Client: One histidine stands out on a loop beside the helices of this site. The target is a phage integrase SAM-like domain-containing protein from Niallia, possibly just one domain of it.

Target sequence: MVPRLSKSETSKVSFELFVENVVLPHFKRGLKKGTYQQKKGHCRHIKRYFKGKTFQEIEQKDIADFRSYLKDLKNSHGEPLSSMFLNLVLSTLGQIYDLACEHDVVKENIAQISRGCGK

Starting minibinder, our first template: SFETMTIKGYDYVFLESEGNTYAASVPADPEDPEDYEFLFYKVVQKGDGESVVNINMEDYKIAMDLVDEEMEQ

Predicted complex (target, then binder):
């Protein structure tokens, strides 16, 4: 038996395409217009950073690097992102991984350290 | 039905709920992927004028609900 082969390799799913085709439609159905707009903004930062990656290629260290990337960003007014906004973006990344768990794309939500897929 | 004010050279729309006032920066170009988010602050009285401070999560949820109410029919 090759138990890790096919199931863990469903994480070859493009991160960006999963966000576009699964996550954003899920948010649009469940959220009010303004809140959805904000989630789209969070997802733009996230998709830009993980562009060209599959879920298999993203590890916990990459999540930590993403947090550092956000700390160096400036908003549209040229100011550093507030820690509240940074935490909102990271929360959205956690929600992306929750959905990836629900869709059997990943086995673990690595954006929420020590958190399983909730089975 | 937003009222606007300029603070530090940027335009803000004001939102009020139960004695609290919040400010949201309107995106300058909604098609710019780097300029797509509302920026939220809390308005406070400082001496003889108004000032803005960073918003906490609890106040953010209130302010975001106000934006949502204004964007719905």
């Amino acid at each position: 038996m090759v138990p890790r082969l096919s199931k863990s390799e469903t994480s070859k799913v493009s991160f960006e395409l999963f966000v576009e085709n699964v996550v954003l439609p899920h948010f649009k159905r469940g959220l009010k217009k303004g809140t959805y707009q904000q989630k789209k903004g969070h997802c733009r930062h996230i998709k830009r950073y993980f562009k060209g990656k599959t879920f298999q290629e993203i590890e916990q260290k990459d999540i930590a690097d993403f947090r550092s990337y956000l700390k160096d960003l400036k908003n549209s007014h040229g100011e550093p992102l507030s820690s509240m906004f940074l935490n909102l973006v990271l929360s959205t990344l956690g929600q992306i991984y929750d959905l990836a768990c629900e869709h059997d794309v990943v086995k673990e939500n690595i954006a929420q350290i020590s958190r399983g897929c909730g089975k | 039905s937003f009222e606007t004010m300029t603070i530090k050279g940027y335009d803000y729309v004001f939102l009020e709920s139960e004695g609290n006032t919040y400010a949201a920066s309107v995106p300058a170009d909604p098609e710019d992927p780097e300029d797509y988010e509302f920026l939220f602050y809390k308005v406070v009285q400082k001496g003889d004028g108004e000032s803005v401070v960073n918003i906490n999560m609890e106040d953010y949820k209130i302010a975001m609900d106000l934006v949502d109410e204004e964007m719905e029919q």

Consultant: That is the target's H77, which meets the binder's strands. The binder's helix lies against target residues K32 to T35, M84 and L88. All structures and binding effects here are computed, not measured, and may be mistaken.

Client: Binder Y12 grazes target H77, and binder M64 rests on target G34. Does Y12F with M64K disrupt association?

Consultant: Yes, severe disruption is predicted, with no reliable pose. Burying a charge against glycine could be costly, but the two substitutions can't be separated.

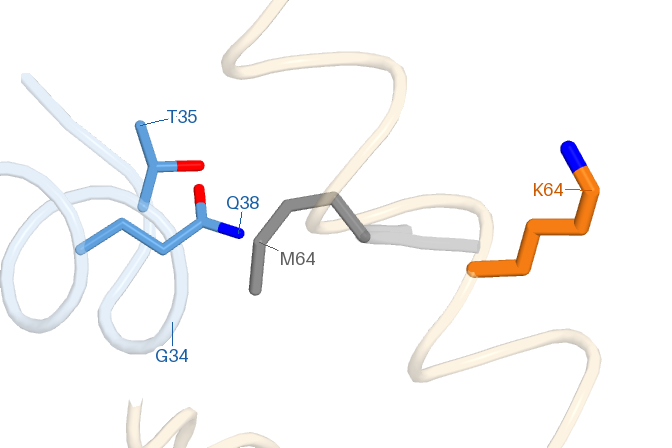
M64K near target G34, T35 and Q38, with the old side chain gray, the new one orange and target residues blue. Here and below, any dashes link polar atoms that lie close in one sampled model; the discussion ignores those that don't recur across predictions.

Client: Strand residue S25 also grazes target H77. Would S25L be expected to raise or lower binding?

Consultant: Lower it, the prediction suggests. The candidate has no dependable placement, perhaps because leucine crowds a spot that suits a small polar group.

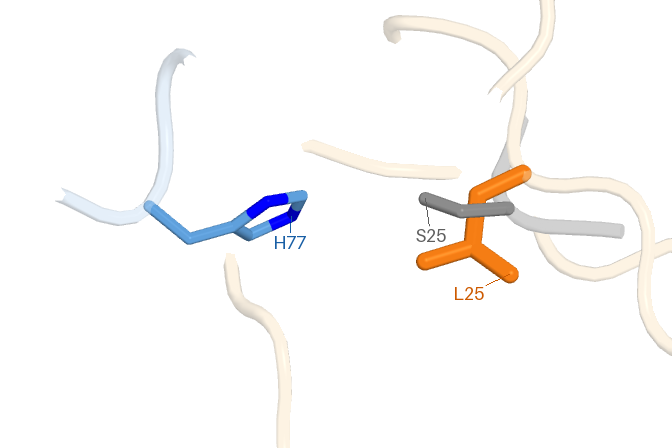
S25L beside target H77.

Client: Y36 lies against target G41 and R44, and Y60 against target M84 and L88. Is Y36R with Y60E worth it?

Consultant: Probably not; binding is predicted to fall steeply, and the pose becomes uncertain. Arginine near arginine and glutamate on a hydrophobic patch are both plausible culprits.

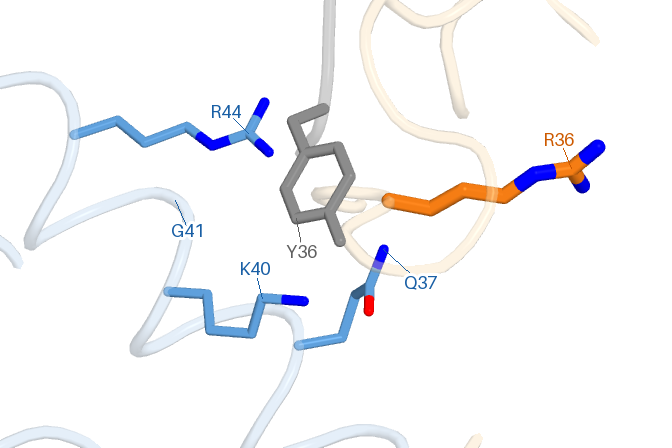
Y36R overlaid on the template's pose, with target Q37, K40, G41 and R44.

Client: M57, on the helix, touches target M84 and L88 too. What is the expected outcome of M57W?

Consultant: Predicted binding is about unchanged, so the template stays. Tryptophan covers the same pair, but the pose shifts: binder D35 and E37 gain salt bridges to target K40 and R44, while L39 leaves target H77. The changes may cancel.

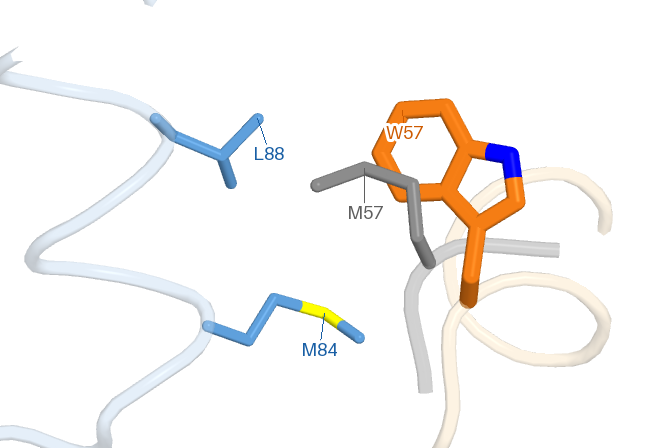
M57W with target M84 and L88.

Client: Back to M64, over target G34. Does M64H alone make the binder less sticky?

Consultant: Yes, much less sticky in the prediction, with no convincing pose. Glycine exposes the helix backbone, which flexible, nonpolar methionine may cover better than histidine or lysine.

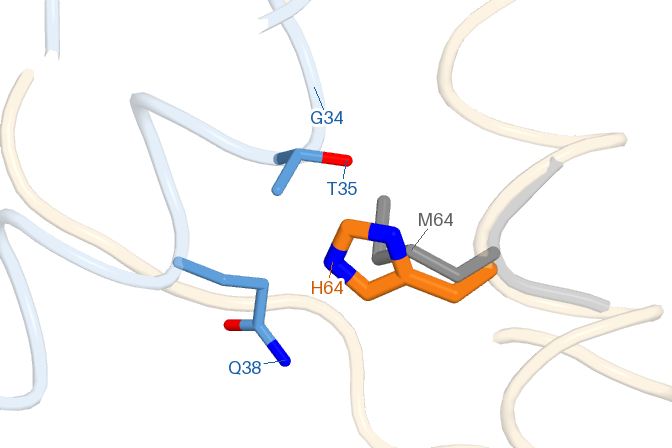
M64H overlaid on the template's pose, with target G34, T35 and Q38.

Client: M71, further along the helix, leans on target K33 and G34. True or false: M71Y would outperform the template.

Consultant: False, it is predicted to underperform, and its placement is unclear. A rigid ring may fit poorly so near the target's backbone.

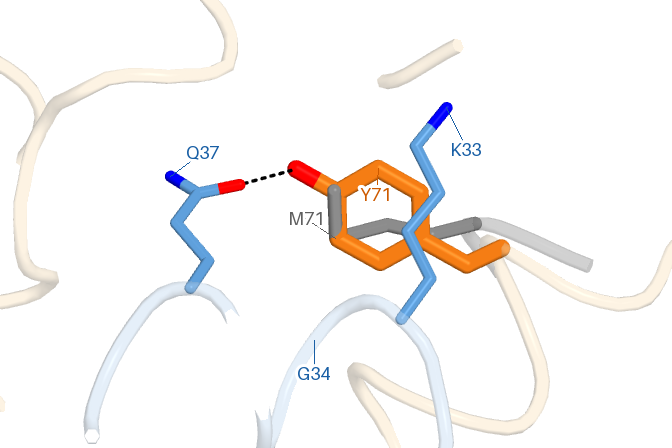
M71Y with target K33, G34 and Q37.

Client: Strand residue F38 contacts target Q38, and Y60 covers target M84 and L88. Does F38L with Y60V disrupt association?

Consultant: Yes, the modelled loss is large, and no clear pose emerges. Both side chains shrink, possibly leaving gaps, though neither can be blamed individually.

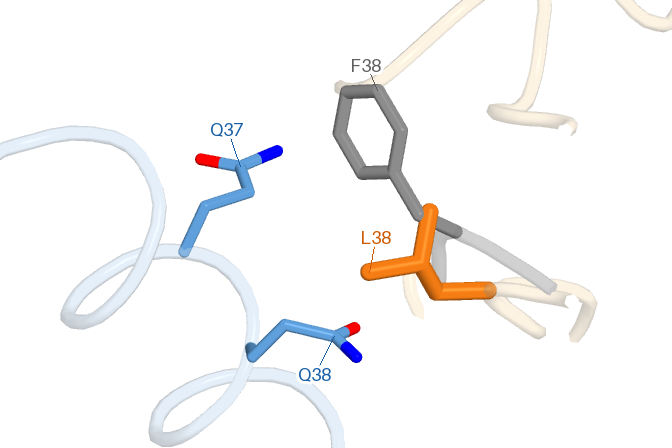
F38L overlaid on the template's pose, with target Q37 and Q38.

Client: Would F38M alone, at that same contact with target Q38, be predicted to raise or lower binding?

Consultant: Raise it greatly, the prediction says, and this becomes the template. Methionine only brushes Q38, but hydrogen bonds appear from binder Y10 to the backbone of target S76, and from the backbones of E34 and Y36 to target K40 and Q37. Binder E37 leaves target F85. The flexible side chain may let the strand settle differently.

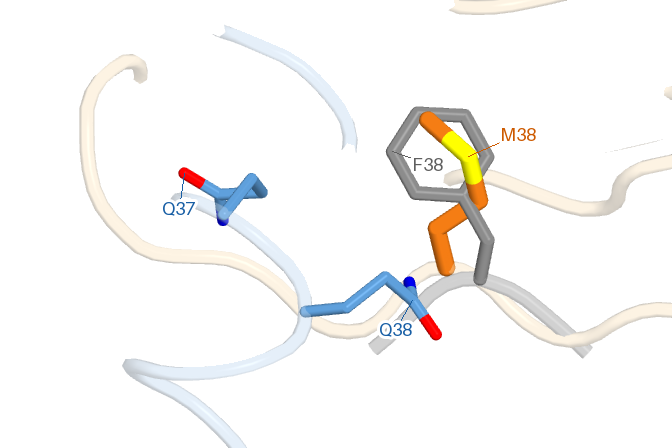
F38M with target Q37 and Q38.

Client: E37 now hydrogen-bonds to target S76, both side chain and backbone. Is E37L worth it?

Consultant: Probably not; a sharp drop is predicted, without a trustworthy pose. Leucine cannot make those bonds, which may anchor this template to the target's loop.

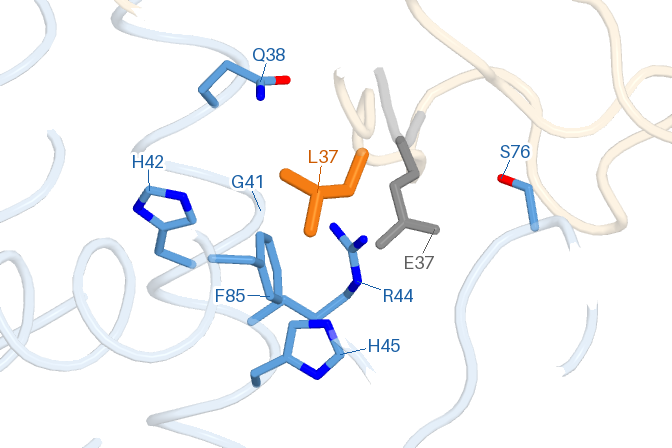
E37L with target Q38, G41, R44, H45, S76 and F85.

Client: I55, in a binder loop, just reaches target M84. What should I expect from I55V?

Consultant: Diminished binding is predicted. Valine keeps the same faint touch, so the contacts don't explain it.

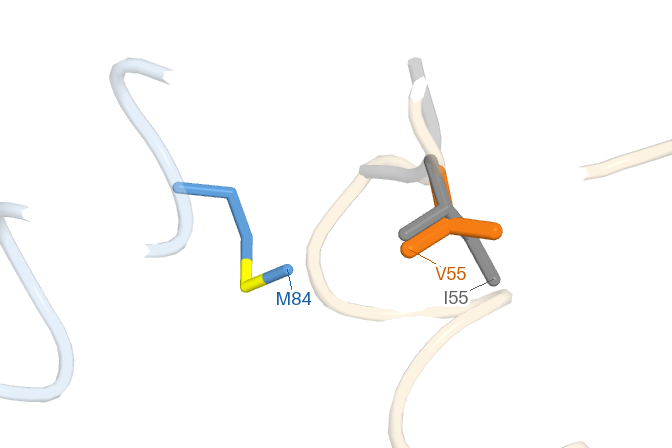
I55V beside target M84.

Client: Its neighbour N54 sits against target S82. Is N54D less sticky?

Consultant: No, it is predicted to be about equally sticky, and the template stays. Aspartate hardly reaches S82, suggesting that contact contributes little.

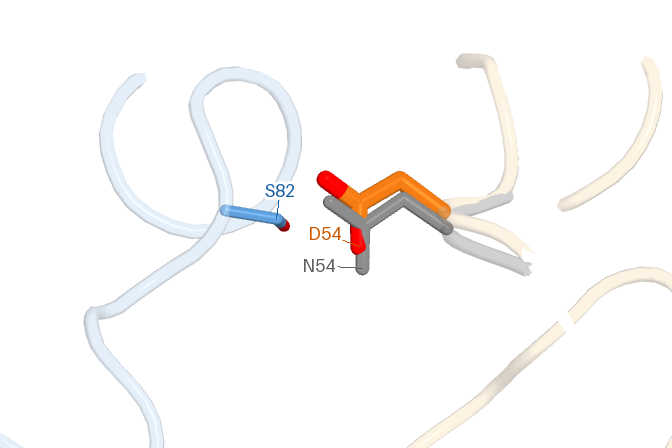
N54D beside target S82.

Client: Strand residue L39 touches target N75 and H77. Helix residue D68 touches target K32 and G34, and hydrogen-bonds to T35 and the backbone of G34 and T35. True or false: L39N with D68Y would outperform the template.

Consultant: False, it is expected to do far worse, with no settled pose. Aspartate is well suited to capping the start of a target helix, and tyrosine is not, but losing leucine's packing could matter too.

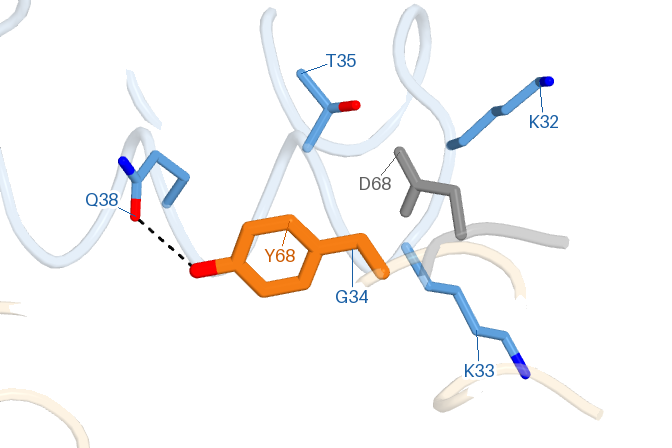
D68Y with target K32, K33, G34, T35 and Q38.

Client: P27, on a strand, has no lasting target contact. Does P27E disrupt association?

Consultant: No, association is predicted to improve greatly, making this the template. Glutamate lies against target N75 and S76 and hydrogen-bonds to the side chain and backbone of S76. Binder E37 now engages target G41, R44 and H45, while Y10, S25 and E34 each lose a hydrogen bond. The carboxylate seems to give a direct hold on the loop that proline couldn't.

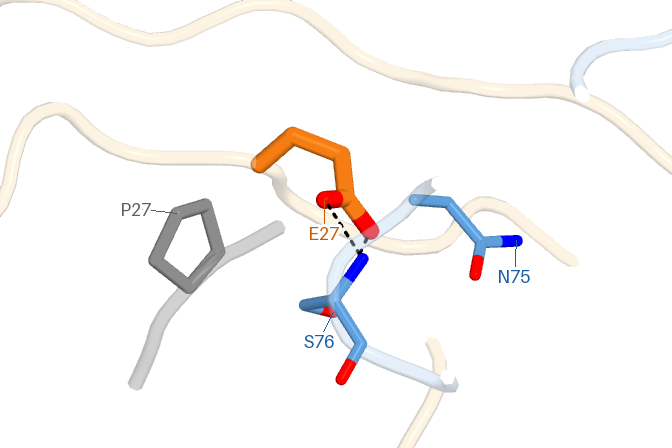
P27E with target N75 and S76, the old binder overlaid on the new pose.

Client: E37 now touches target G41 and F85, salt-bridges to R44 and hydrogen-bonds to H45. M38's backbone bonds to target Q38. Would E37L with M38F be expected to raise or lower binding?

Consultant: Raise it, according to the prediction, and both carry into the template. Leucine nestles against target Q38, G41 and F85, while phenylalanine keeps the backbone bond and adds packing on Q38. Binder D29 reaches target R44, and M57 leaves target L88. E37L hurt the earlier prediction, so perhaps E27 holding S76 frees position 37 to be hydrophobic. The restored phenylalanine may also be responsible.

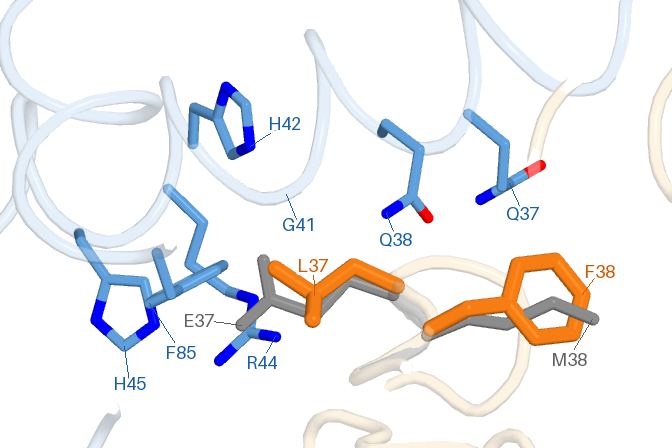
E37L and M38F with target Q37, Q38, G41, R44, H45 and F85.

Client: Y12 now presses against target H77. Is Y12V worth it?

Consultant: Probably not; predicted binding falls a long way. Valine makes no stable contact, and binder Y41 loses its hydrogen bond to target N75, although M57 regains target L88. Valine is presumably too short to support the loop.

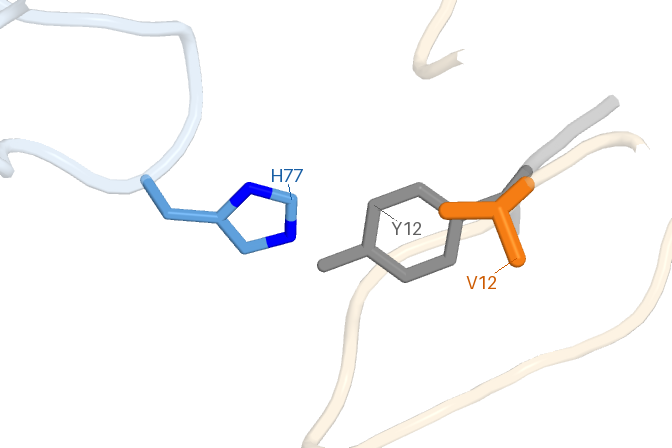
Y12V beside target H77.

Client: Strand residue F40 only skims target Q38. What is the expected outcome of F40K?

Consultant: Much weaker binding is predicted, with no credible pose. So faint a contact doesn't explain that; the ring may instead support the binder's own core.

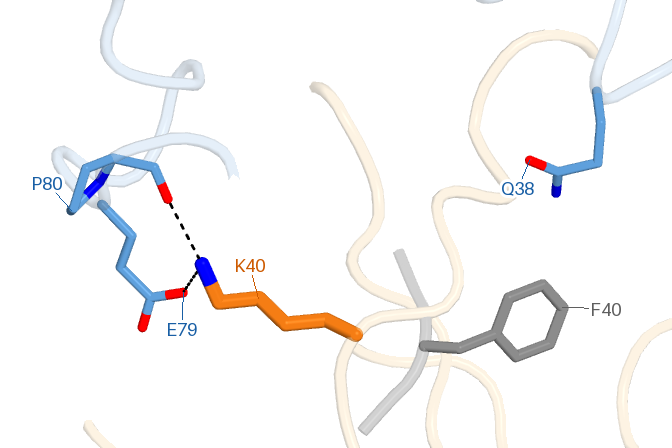
F40K with target Q38, E79 and P80.

Client: Y36 lies against target Q37 and bonds to it through its backbone, while L37 contacts target Q38, G41 and F85. Is Y36Q with L37P less sticky?

Consultant: Yes, far less by prediction. Glutamine keeps the backbone bond but not the packing, and proline trades target F85 for R44. Binder D29 gains a salt bridge to R44, but E27, E34 and F38 each lose a contact. Proline may distort the strand, though its effect isn't isolated.

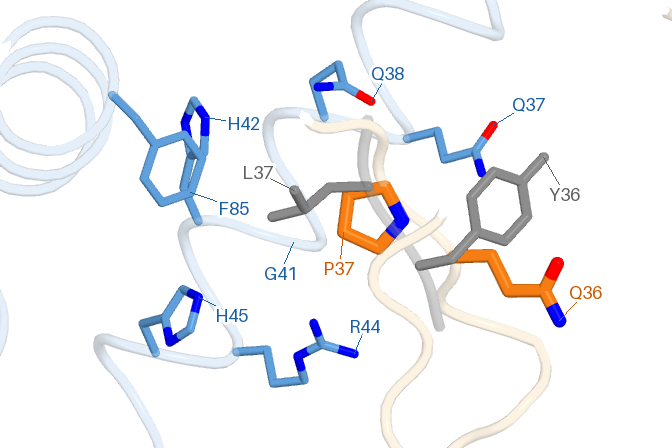
L37P and Y36Q with target Q37, Q38, G41, R44, H45 and F85.

Client: E27 touches target N75 and hydrogen-bonds to S76. True or false: E27K would outperform the template.

Consultant: False, it is predicted to fall far behind, with no reliable pose. Lysine cannot accept those hydrogen bonds, and it likely suits this lysine- and arginine-rich target poorly.

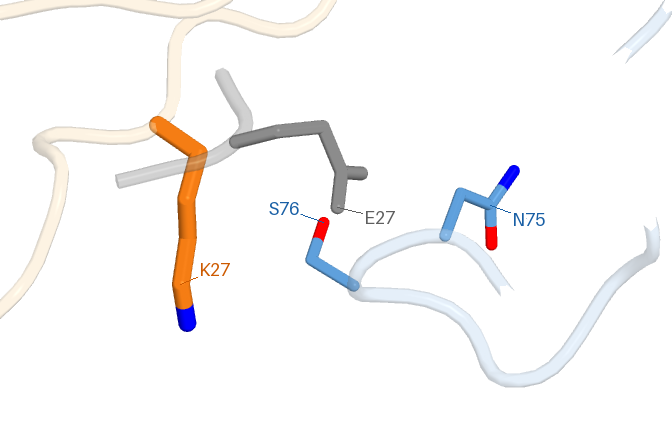
E27K with target N75 and S76.

Client: Which design comes out best overall?

Consultant: The current template, which differs from the start by P27E and E37L, with F38 restored. Its predicted binding is far better, and its interface is modelled with confidence.

Final sequence: SFETMTIKGYDYVFLESEGNTYAASVEADPEDPEDYLFLFYKVVQKGDGESVVNINMEDYKIAMDLVDEEMEQ

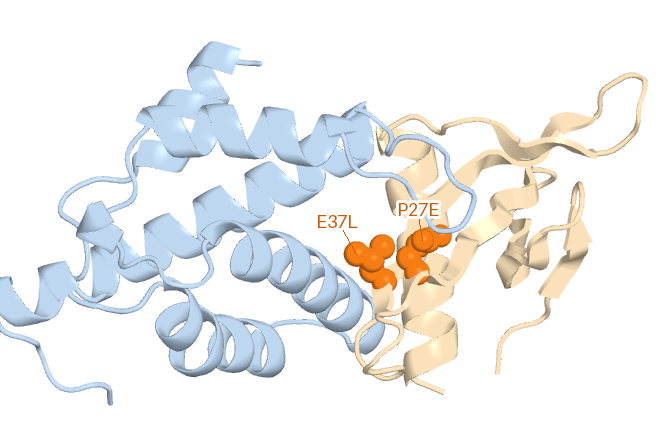
The final complex, target pale blue and binder pale orange, with side chains that differ from the start as orange spheres.

Client: So what does this target want from a binder?

Consultant: At the target's N75 to H77 loop, the predictions favor glutamate at binder position 27 to bond with S76, and an aromatic ring at 12 against H77, alongside Y10. With E27 present, they favor leucine at 37 against target G41 and F85, paired with phenylalanine at 38. Binder D29 and D35 supply acids for target R48 and R44.

On the binder's helix, they favor methionines at 64 and 71 over target G34. D68 at target T35 and Y60 on target M84 and L88 look worth keeping, though both changed only alongside other substitutions. Positions 54 and 57 show some tolerance.

They disfavor lysine at 27 or 40, leucine at 25, valine at 12 or 55, histidine at 64 and tyrosine at 71. They also caution against removing a hydrogen-bonding partner of target S76 before another is in place.